The target is septation protein SpoVG, from Bacteria candidate phyla.

Target sequence: MKVTDVRIHRVPPGRGPVRAFATITLDDELVIHDFRVVESARGLFVGMPCRKTKQGEWQDIVFAISTPLADHLRETILRAYHDEMAHPGPA

Starting nanobody, numbered sequentially along the chain: QVQLQESGGGLVQAGGSLRLSCAASGTLSNVNLMGWYRQAPGKERELVAGILIGGFLLYADSVKGRFTISRDNAKNTVYLQMNSLKPEDTAVYYCAVRLSPRNSDRPSQSYWGQGTQVTVSS

Here is the predicted structure of the unmutated complex.
């Protein structure tokens, strides 16, 4: 299973530690929204799509169960994020 | 904050059985997956069997029909019954727990046991 497209959606400054949202396409067949690129004291990390339950707890609603896929998701999204931030693209 | 202790590994002849146990200590909240991974020399670590949120069970295709995962919630313990063992099942088996983040600004947390060796001789 491979990421075949990544779209980065920048977050305006001052909105806390989330720097961007990402939308991915897997195997040219499945689109998943709402990955997050989050800045922390240890550097950037990728947050999985998640929701807050009625009890106030957060739950990941998408995650990789294989280590190779988990690494592939993280690496691909972070690469796309760095590429997006390196280019002042047209609006 | 979560500690996992595996037991039950060892050396067994092909066609034999082993039962692995993993006792969890500490606070288990927001568990996405609890189960077993394995890593053979020169290979990537792979999911063998897992219990997902809602109690759904996953098995690797290579172990379906031979391995059974179960849990005892009162003891915070997960088990892997391994039957009809093959030399290809030889690996270090790791207990693992994946927790959802405490909030949207925090990473998910994964905890791993130290591993238990399973060796299946022909």
């Amino acid at each position: 299973m491979k990421v075949t497209d990544v779209r980065i959606h920048r977050v305006p400054p001052g909105r806390g530690p989330v720097r961007a949202f990402a939308t991915i396409t897997l195997d040219d067949e499945l689109v998943i929204h709402d990955f997050r690129v989050v800045e922390s004291a240890r550097g950037l990390f990728v947050g999985m799509p998640c929701r807050k339950t009625k009890q106030g707890e957060w739950q990941d609603i998408v995650f990789a169960i294989s280590t190779p896929l988990a690494d592939h998701l993280r690496e691909t999204i972070l690469r796309a994020y760095h590429d997006e931030m390196a280019h002042p693209g047209p609006a | 904050q979560v500690q996992l202790q595996e037991s039950g590994g060892g050396l067994v002849q092909a066609g034999g059985s082993l039962r692995l146990s993993c006792a969890a200590s500490g606070t288990l909240s927001n568990v996405n997956l609890m189960g077993w991974y394995r890593q053979a020399p020169g290979k990537e670590r792979e999911l063998v069997a897992g219990i997902l949120i809602g109690g759904f069970l996953l098995y690797a295709d290579s172990v379906k029909g031979r391995f059974t995962i179960s849990r005892d919630n009162a003891k915070n313990t997960v088990y892997l019954q391994m039957n009809s063992l093959k030399p290809e099942d030889t690996a270090v088996y790791y207990c693992a727990v994946r927790l959802s983040p405490r909030n949207s600004d925090r990473p998910s947390q994964s905890y791993w046991g130290q591993g238990t060796q399973v060796t299946v001789s022909s």

Every structure and every effect on binding described here comes from computation, not from experiment.

Problem: What does Leu33Ile, in the binder's CDR1, do to the starting design, which is the first baseline?

Solution: Predicted affinity is essentially unchanged, so the baseline stays. Leucine grazes target Phe63 and Ile65, while isoleucine settles against Phe63 alone. Rearranging this hydrophobic side chain seems to matter little.

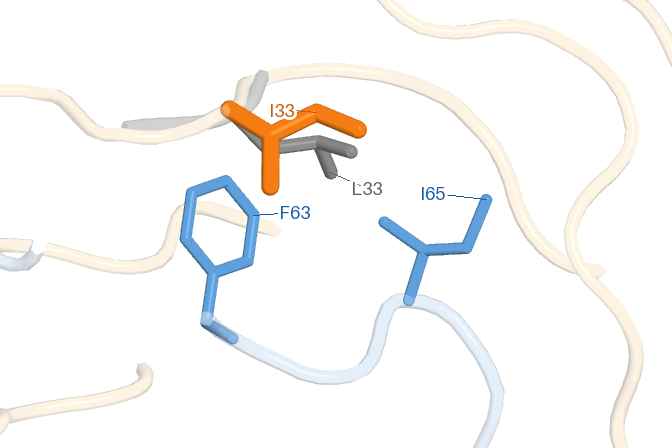
Leu33Ile near target Phe63 and Ile65, with the old side chain gray, the new one orange and target residues blue. Dashes in these pictures mark polar contacts in a single prediction; the text counts only contacts that most of the models share.

Problem: How does Ser104Trp, in CDR3, fare?

Solution: It comes out ahead in the prediction and becomes the baseline. Serine lies against target Trp58 and makes a backbone hydrogen bond to Arg36. Tryptophan keeps both contacts and also spreads over target Val18, Phe21 and Arg36, probably covering nonpolar surface that serine cannot reach. Binder Asn103 gains a hydrogen bond to target Trp58, while binder Asn30 leaves target Glu57.

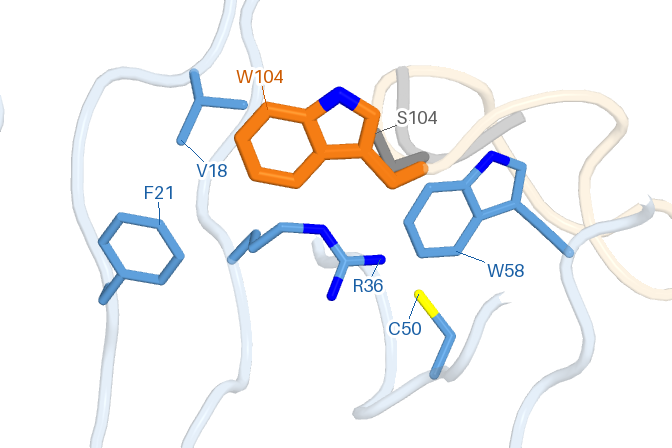
Ser104Trp with target Val18, Phe21, Arg36 and Trp58.

Problem: What happens when CDR3 takes Ser100Leu and Pro107Asp?

Solution: The design underperforms badly in silico and is dropped. Leu100 still touches target Gln59 but lacks serine's hydrogen bond to the Asp60 backbone. Asp107 puts a charge against target Phe45, where proline offers a nonpolar ring, and binder Asn103 loses its hold on target Trp58. Either substitution could be costly, but neither is tested alone.

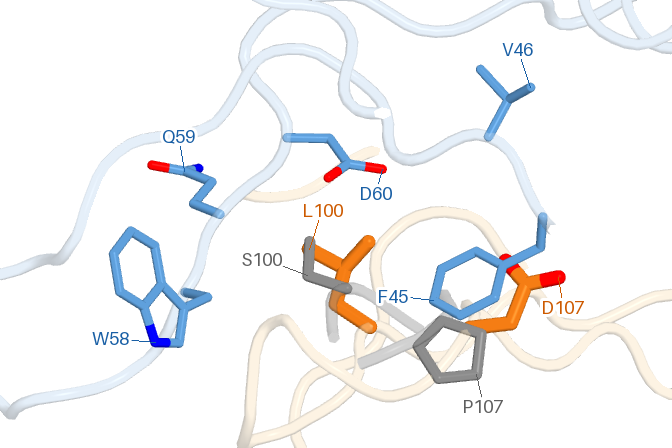
Ser100Leu and Pro107Asp with target Phe45, Gln59 and Asp60.

Problem: How does Trp104Leu, in CDR3, compare with the baseline?

Solution: The two are about level in the calculation, and tryptophan stays. Leucine keeps the backbone bond to target Arg36 and rests against Arg36 and Trp58, but gives up Val18 and Phe21. Binder Asn103 also parts from target Trp58. A sizable hydrophobic side chain may therefore be enough here, without tryptophan's full reach.

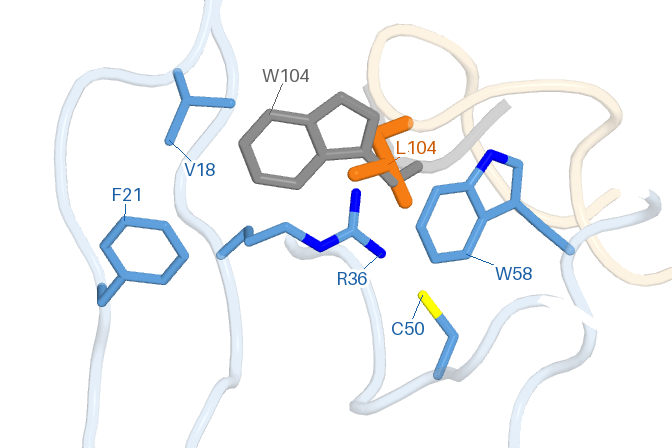
Trp104Leu with target Val18, Phe21, Arg36 and Trp58.

Problem: What follows from reversing a CDR3 charge with Arg98Asp?

Solution: Predicted affinity is lower, so arginine remains. Arginine forms a salt bridge with target Asp60 and leans on Phe63, whereas aspartate only brushes Phe63. Placing one acid near another plausibly hurts. New contacts elsewhere, including a hydrogen bond from binder Asn32 to target Asp60, do not make up the difference.

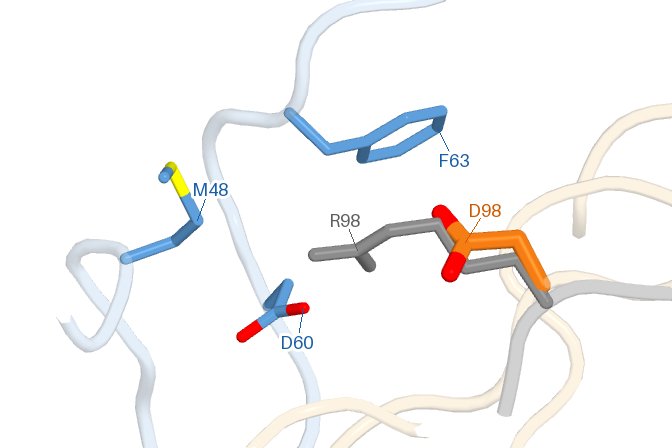
Arg98Asp with target Met48, Asp60 and Phe63.

Problem: Does Asn30Ser, in CDR1, change the prediction?

Solution: It is computed to be about neutral and is not adopted. Asparagine's hydrogen bond to the target Trp58 backbone gives way to one from serine to target Glu57, apparently an even trade.

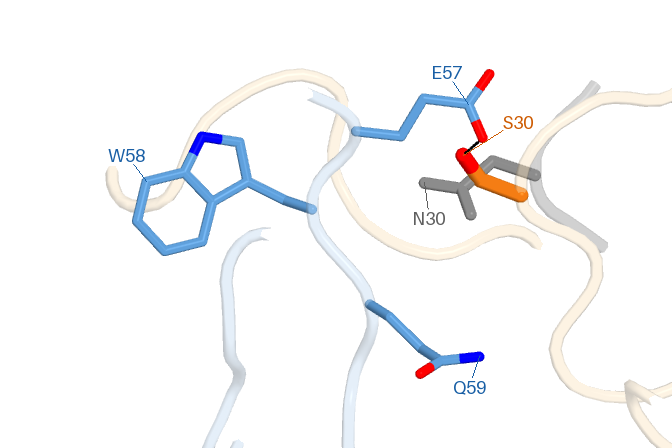
Asn30Ser with target Glu57, Trp58 and Gln59.

Problem: What is the effect of Arg102Lys, in CDR3?

Solution: The design roughly ties in silico, leaving the baseline in place. Both side chains are long and positively charged, and both only skim target Trp58, so little changes at the interface.

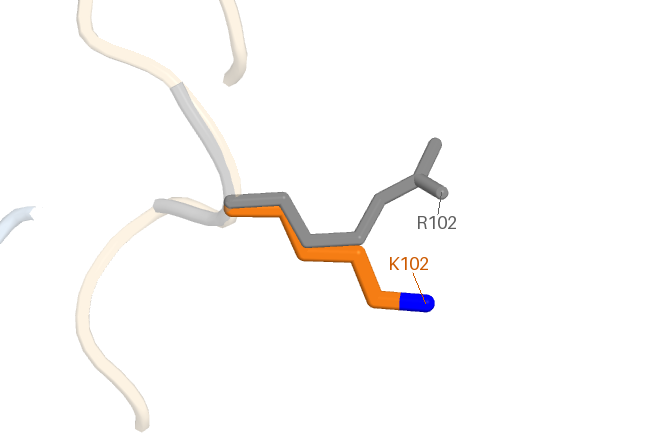
Arg102Lys, with no target residue close enough to be drawn.

Problem: How do Asn32Gln in CDR1 and Pro107Ala in CDR3 perform together?

Solution: The calculation shows no clear preference, and neither is kept. Gln32 retains asparagine's contact with target Phe63 and reaches Asp60, while Ala107 largely loses proline's contact with target Phe45. Binder Arg106 gains a backbone hydrogen bond to target Arg36, but binder Asn30 and Ser100 lose their bonds to the target backbone. The gains and losses may cancel.

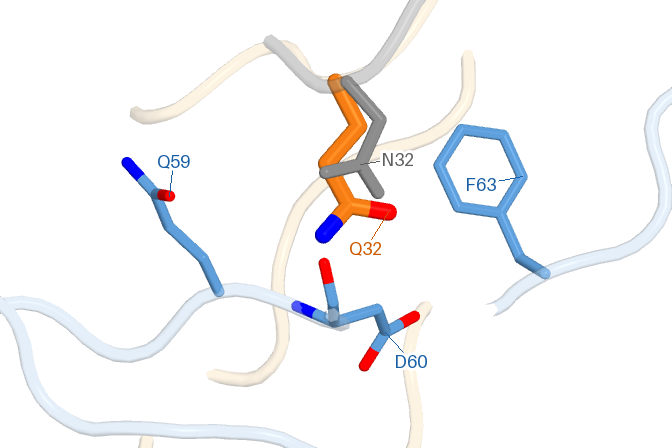
Asn32Gln with target Gln59, Asp60 and Phe63.

Problem: What comes of pairing Leu52Phe in CDR2 with Arg98Pro in CDR3?

Solution: The pair is strongly disfavored by the calculation and is discarded. In the baseline, Leu52 lightly touches target Phe63 and Arg98 pairs with target Asp60. The variant cannot be placed reliably on the target, so its contacts offer no explanation. Proline removes the charge and might distort the base of CDR3, but the bulkier Phe52 could also contribute.

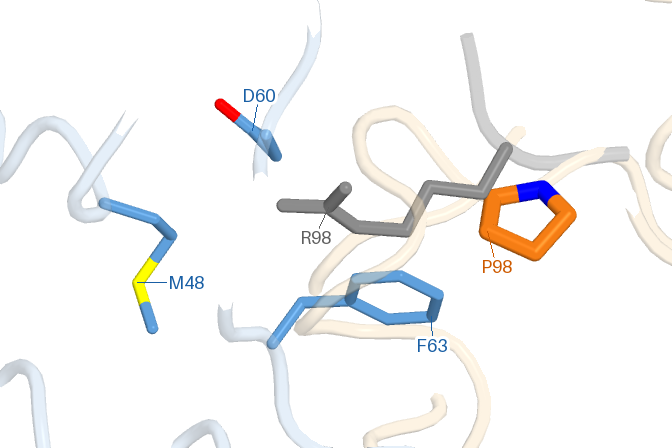
Arg98Pro, with the variant laid onto the baseline's pose, near target Met48, Asp60 and Phe63.

Problem: Where do Ile53Val in CDR2 and Pro101Leu in CDR3 leave the design?

Solution: It comes out behind in the prediction, and the baseline holds. The shorter Val53 loses most of isoleucine's packing against target Gln59. Leu101, like proline, makes only glancing contacts and may leave the loop more flexible. Binder Asn103 also separates from target Trp58, and binder Glu44 from target Pro68, although binder Asn30 gains contacts. The loss cannot be assigned to one substitution.

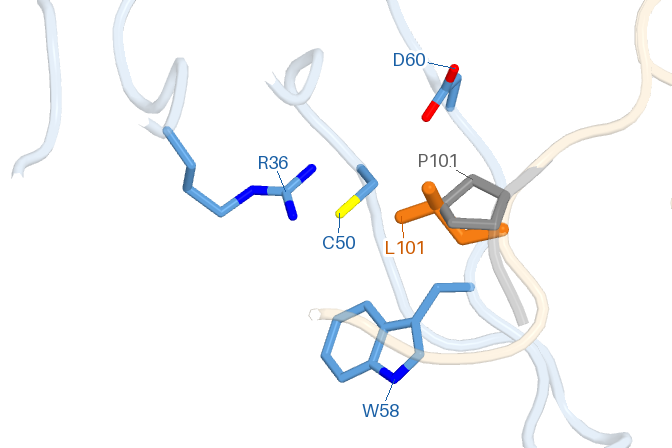
Pro101Leu with target Arg36, Trp58 and Asp60.

Problem: How does the calculation treat Arg98Lys, in CDR3?

Solution: Predicted affinity is about the same, and arginine is retained. Lysine loses the salt bridge to target Asp60 and the packing on Phe63, only grazing Ala64 and Ile65. Binder Asn32 and Leu33 pick up contacts with target Asp60 and Phe63, respectively. The bridge thus seems dispensable here, which suggests that aspartate's earlier penalty involves its negative charge or short reach.

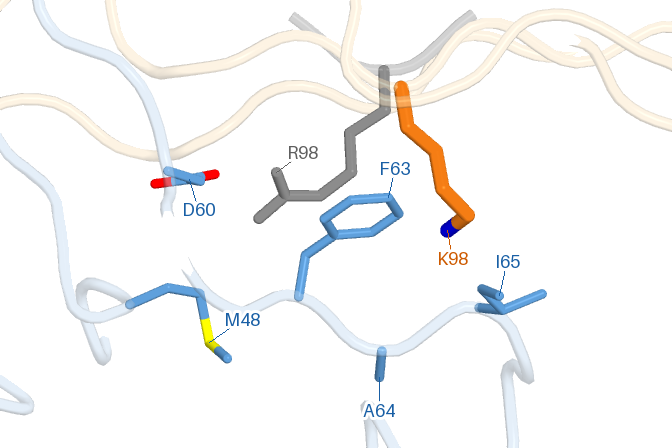
Arg98Lys with target Asp60, Phe63, Ala64 and Ile65.

Problem: What do Pro101Lys and Asp105Trp, both in CDR3, do?

Solution: They are computed to be highly unfavorable and are left behind. Unlike proline, Lys101 forms a salt bridge with target Asp60 and a backbone bond with Trp58, but it also sits near the target's positive Arg36. Trp105 simply touches target Pro17, as aspartate does. Binder Asn30, Ser100 and Asn103 all lose hydrogen bonds. Repulsion and a disturbed loop may outweigh the new contacts.

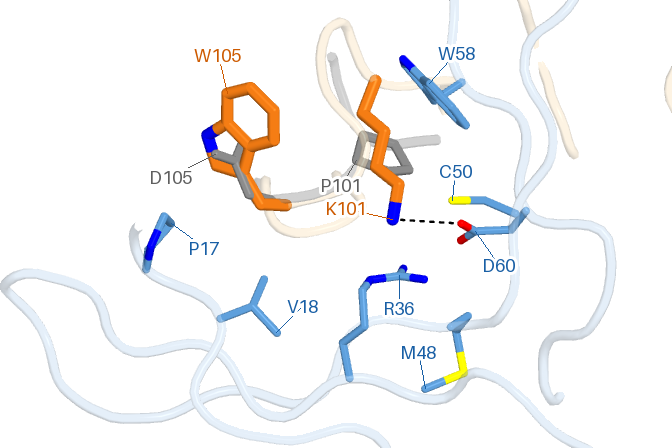
Pro101Lys and Asp105Trp with target Pro17, Arg36, Trp58 and Asp60.

Problem: How does a design with Ile53Tyr in CDR2 and Arg102Leu in CDR3 fare?

Solution: It outperforms the baseline in silico and replaces it. Tyr53 keeps isoleucine's contact with target Gln59, extends to Thr53 and hydrogen-bonds to Gln55. Binder Val31 and Asn32 gain hydrogen bonds to target Gln59, while Leu102, like arginine, hardly meets target Trp58. Tyrosine's ring and hydroxyl appear to suit this polar patch, though its contribution is not separated from leucine's.

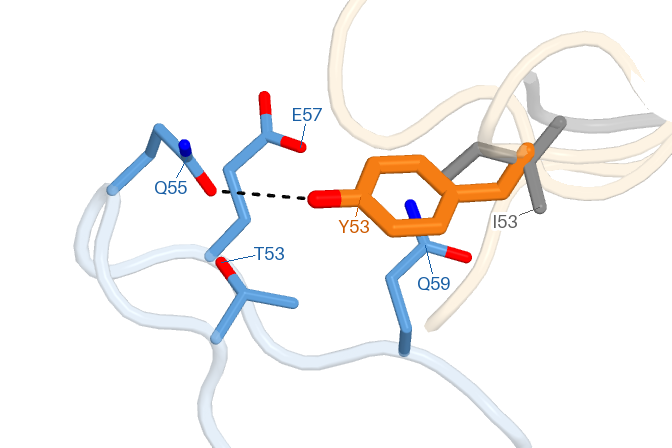
Ile53Tyr with target Thr53, Gln55 and Gln59.

Problem: What results from Asn30Gly in CDR1 with Leu102Asn in CDR3?

Solution: The design is disfavored by the calculation and set aside. Gly30 makes a backbone hydrogen bond to target Gln59 but loses asparagine's packing against Glu57 and its bond to the Trp58 backbone. Binder position 102 stays at the fringe of target Trp58. The missing side chain at 30 is a plausible cause, though not an isolated one.

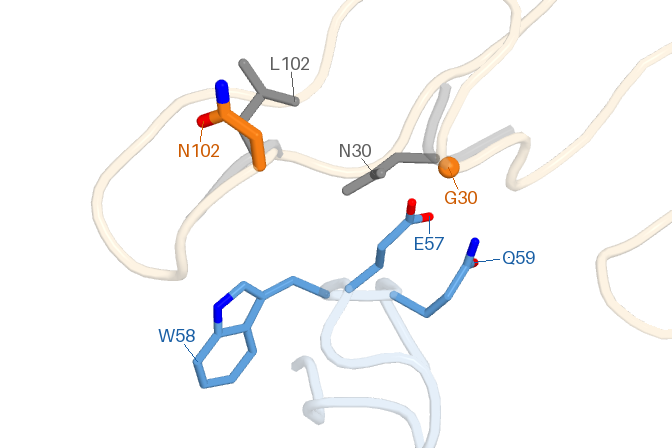
Asn30Gly and Leu102Asn with target Glu57, Trp58 and Gln59.

Problem: What happens with the neighboring CDR3 substitutions Asp105Pro and Arg106Gly?

Solution: Predicted affinity is higher, and both join the baseline. Where aspartate touches only target Pro17, proline nestles against Pro17, Val18 and Val38. Arg106 scarcely reaches target Phe45, whereas Gly106 and Pro105 both make backbone hydrogen bonds to target Arg36. Binder Trp104 loses its own bond to that arginine, and binder Asn103 its bond to target Trp58. Together, a nonpolar ring and a pliable glycine may fit the loop more closely to this surface.

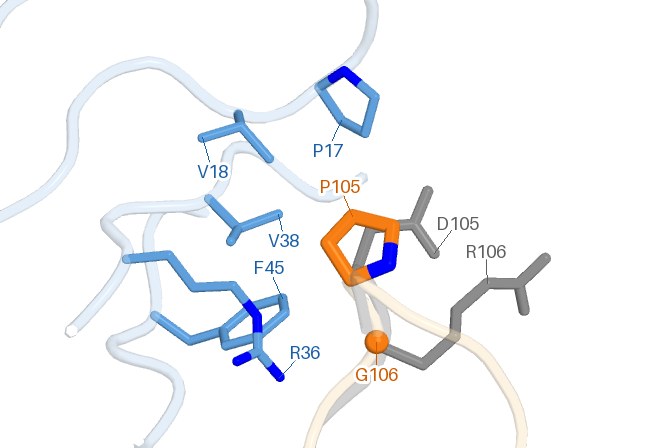
Asp105Pro and Arg106Gly with target Pro17, Val18, Arg36, Val38 and Phe45.

Problem: How does Arg98Lys perform alongside Ser108Ala, also in CDR3?

Solution: The design comes out far behind in the prediction and is rejected. Target Asp60 loses both its salt bridge with binder Arg98 and its hydrogen bond with Ser108, although binder Asn32 gains a bond to it. Binder Val31 and Tyr53 also lose contacts. Since lysine alone is tolerated on an earlier baseline, the cost may come from losing the serine hydroxyl, or from losing both partners at once.

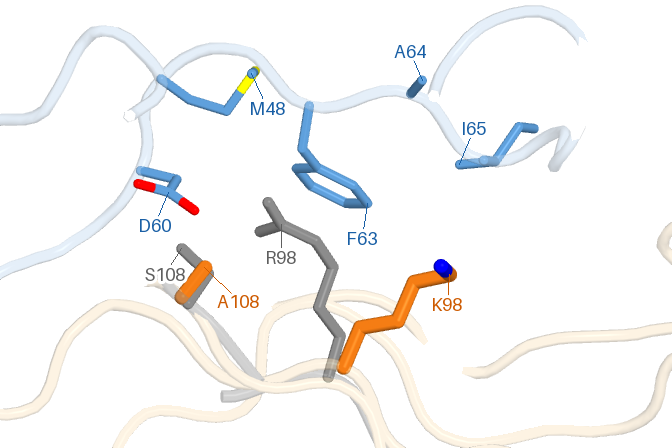
Arg98Lys and Ser108Ala with target Asp60, Phe63, Ala64 and Ile65.

The best design overall carries Ile53Tyr, Arg102Leu, Ser104Trp, Asp105Pro and Arg106Gly. It far outperforms the starting nanobody in silico, and its interface is predicted with confidence.

Final sequence: QVQLQESGGGLVQAGGSLRLSCAASGTLSNVNLMGWYRQAPGKERELVAGILYGGFLLYADSVKGRFTISRDNAKNTVYLQMNSLKPEDTAVYYCAVRLSPLNWPGPSQSYWGQGTQVTVSS

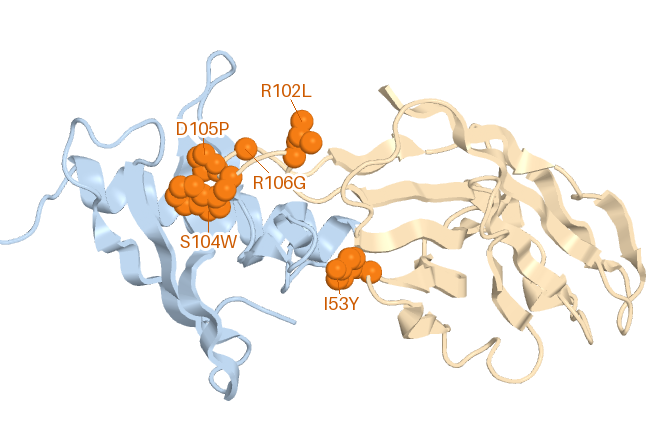
The whole final complex, with the target pale blue, the binder pale orange and side chains that differ from the start as orange spheres.

Against SpoVG, the predictions favor a CDR3 that covers the target's nonpolar surface around Pro17, Val18, Phe21, Val38 and Trp58 while offering backbone hydrogen bonds to Arg36. That means a sizable hydrophobic residue at binder position 104, either tryptophan or leucine, and the Pro105 and Gly106 pair. They also favor Tyr53 against target Thr53, Gln55 and Gln59, tested only together with Leu102.

In the modelled interface, target Asp60 is held by binder Arg98 and the small hydroxyl side chains of Ser100 and Ser108. Binder position 30 accepts a small polar residue, asparagine or serine, and position 33 accepts leucine or isoleucine beside target Phe63. Framework Tyr37 and Leu47 meet target Ile65 but are never varied.

The calculations argue against aspartate at binder position 98. Other cautions rest on paired substitutions: avoid stripping target Asp60 of its partners, placing an acid against target Phe45, replacing binder Pro101 with leucine or lysine, introducing proline at 98, or trimming the binder to glycine at 30 or valine at 53.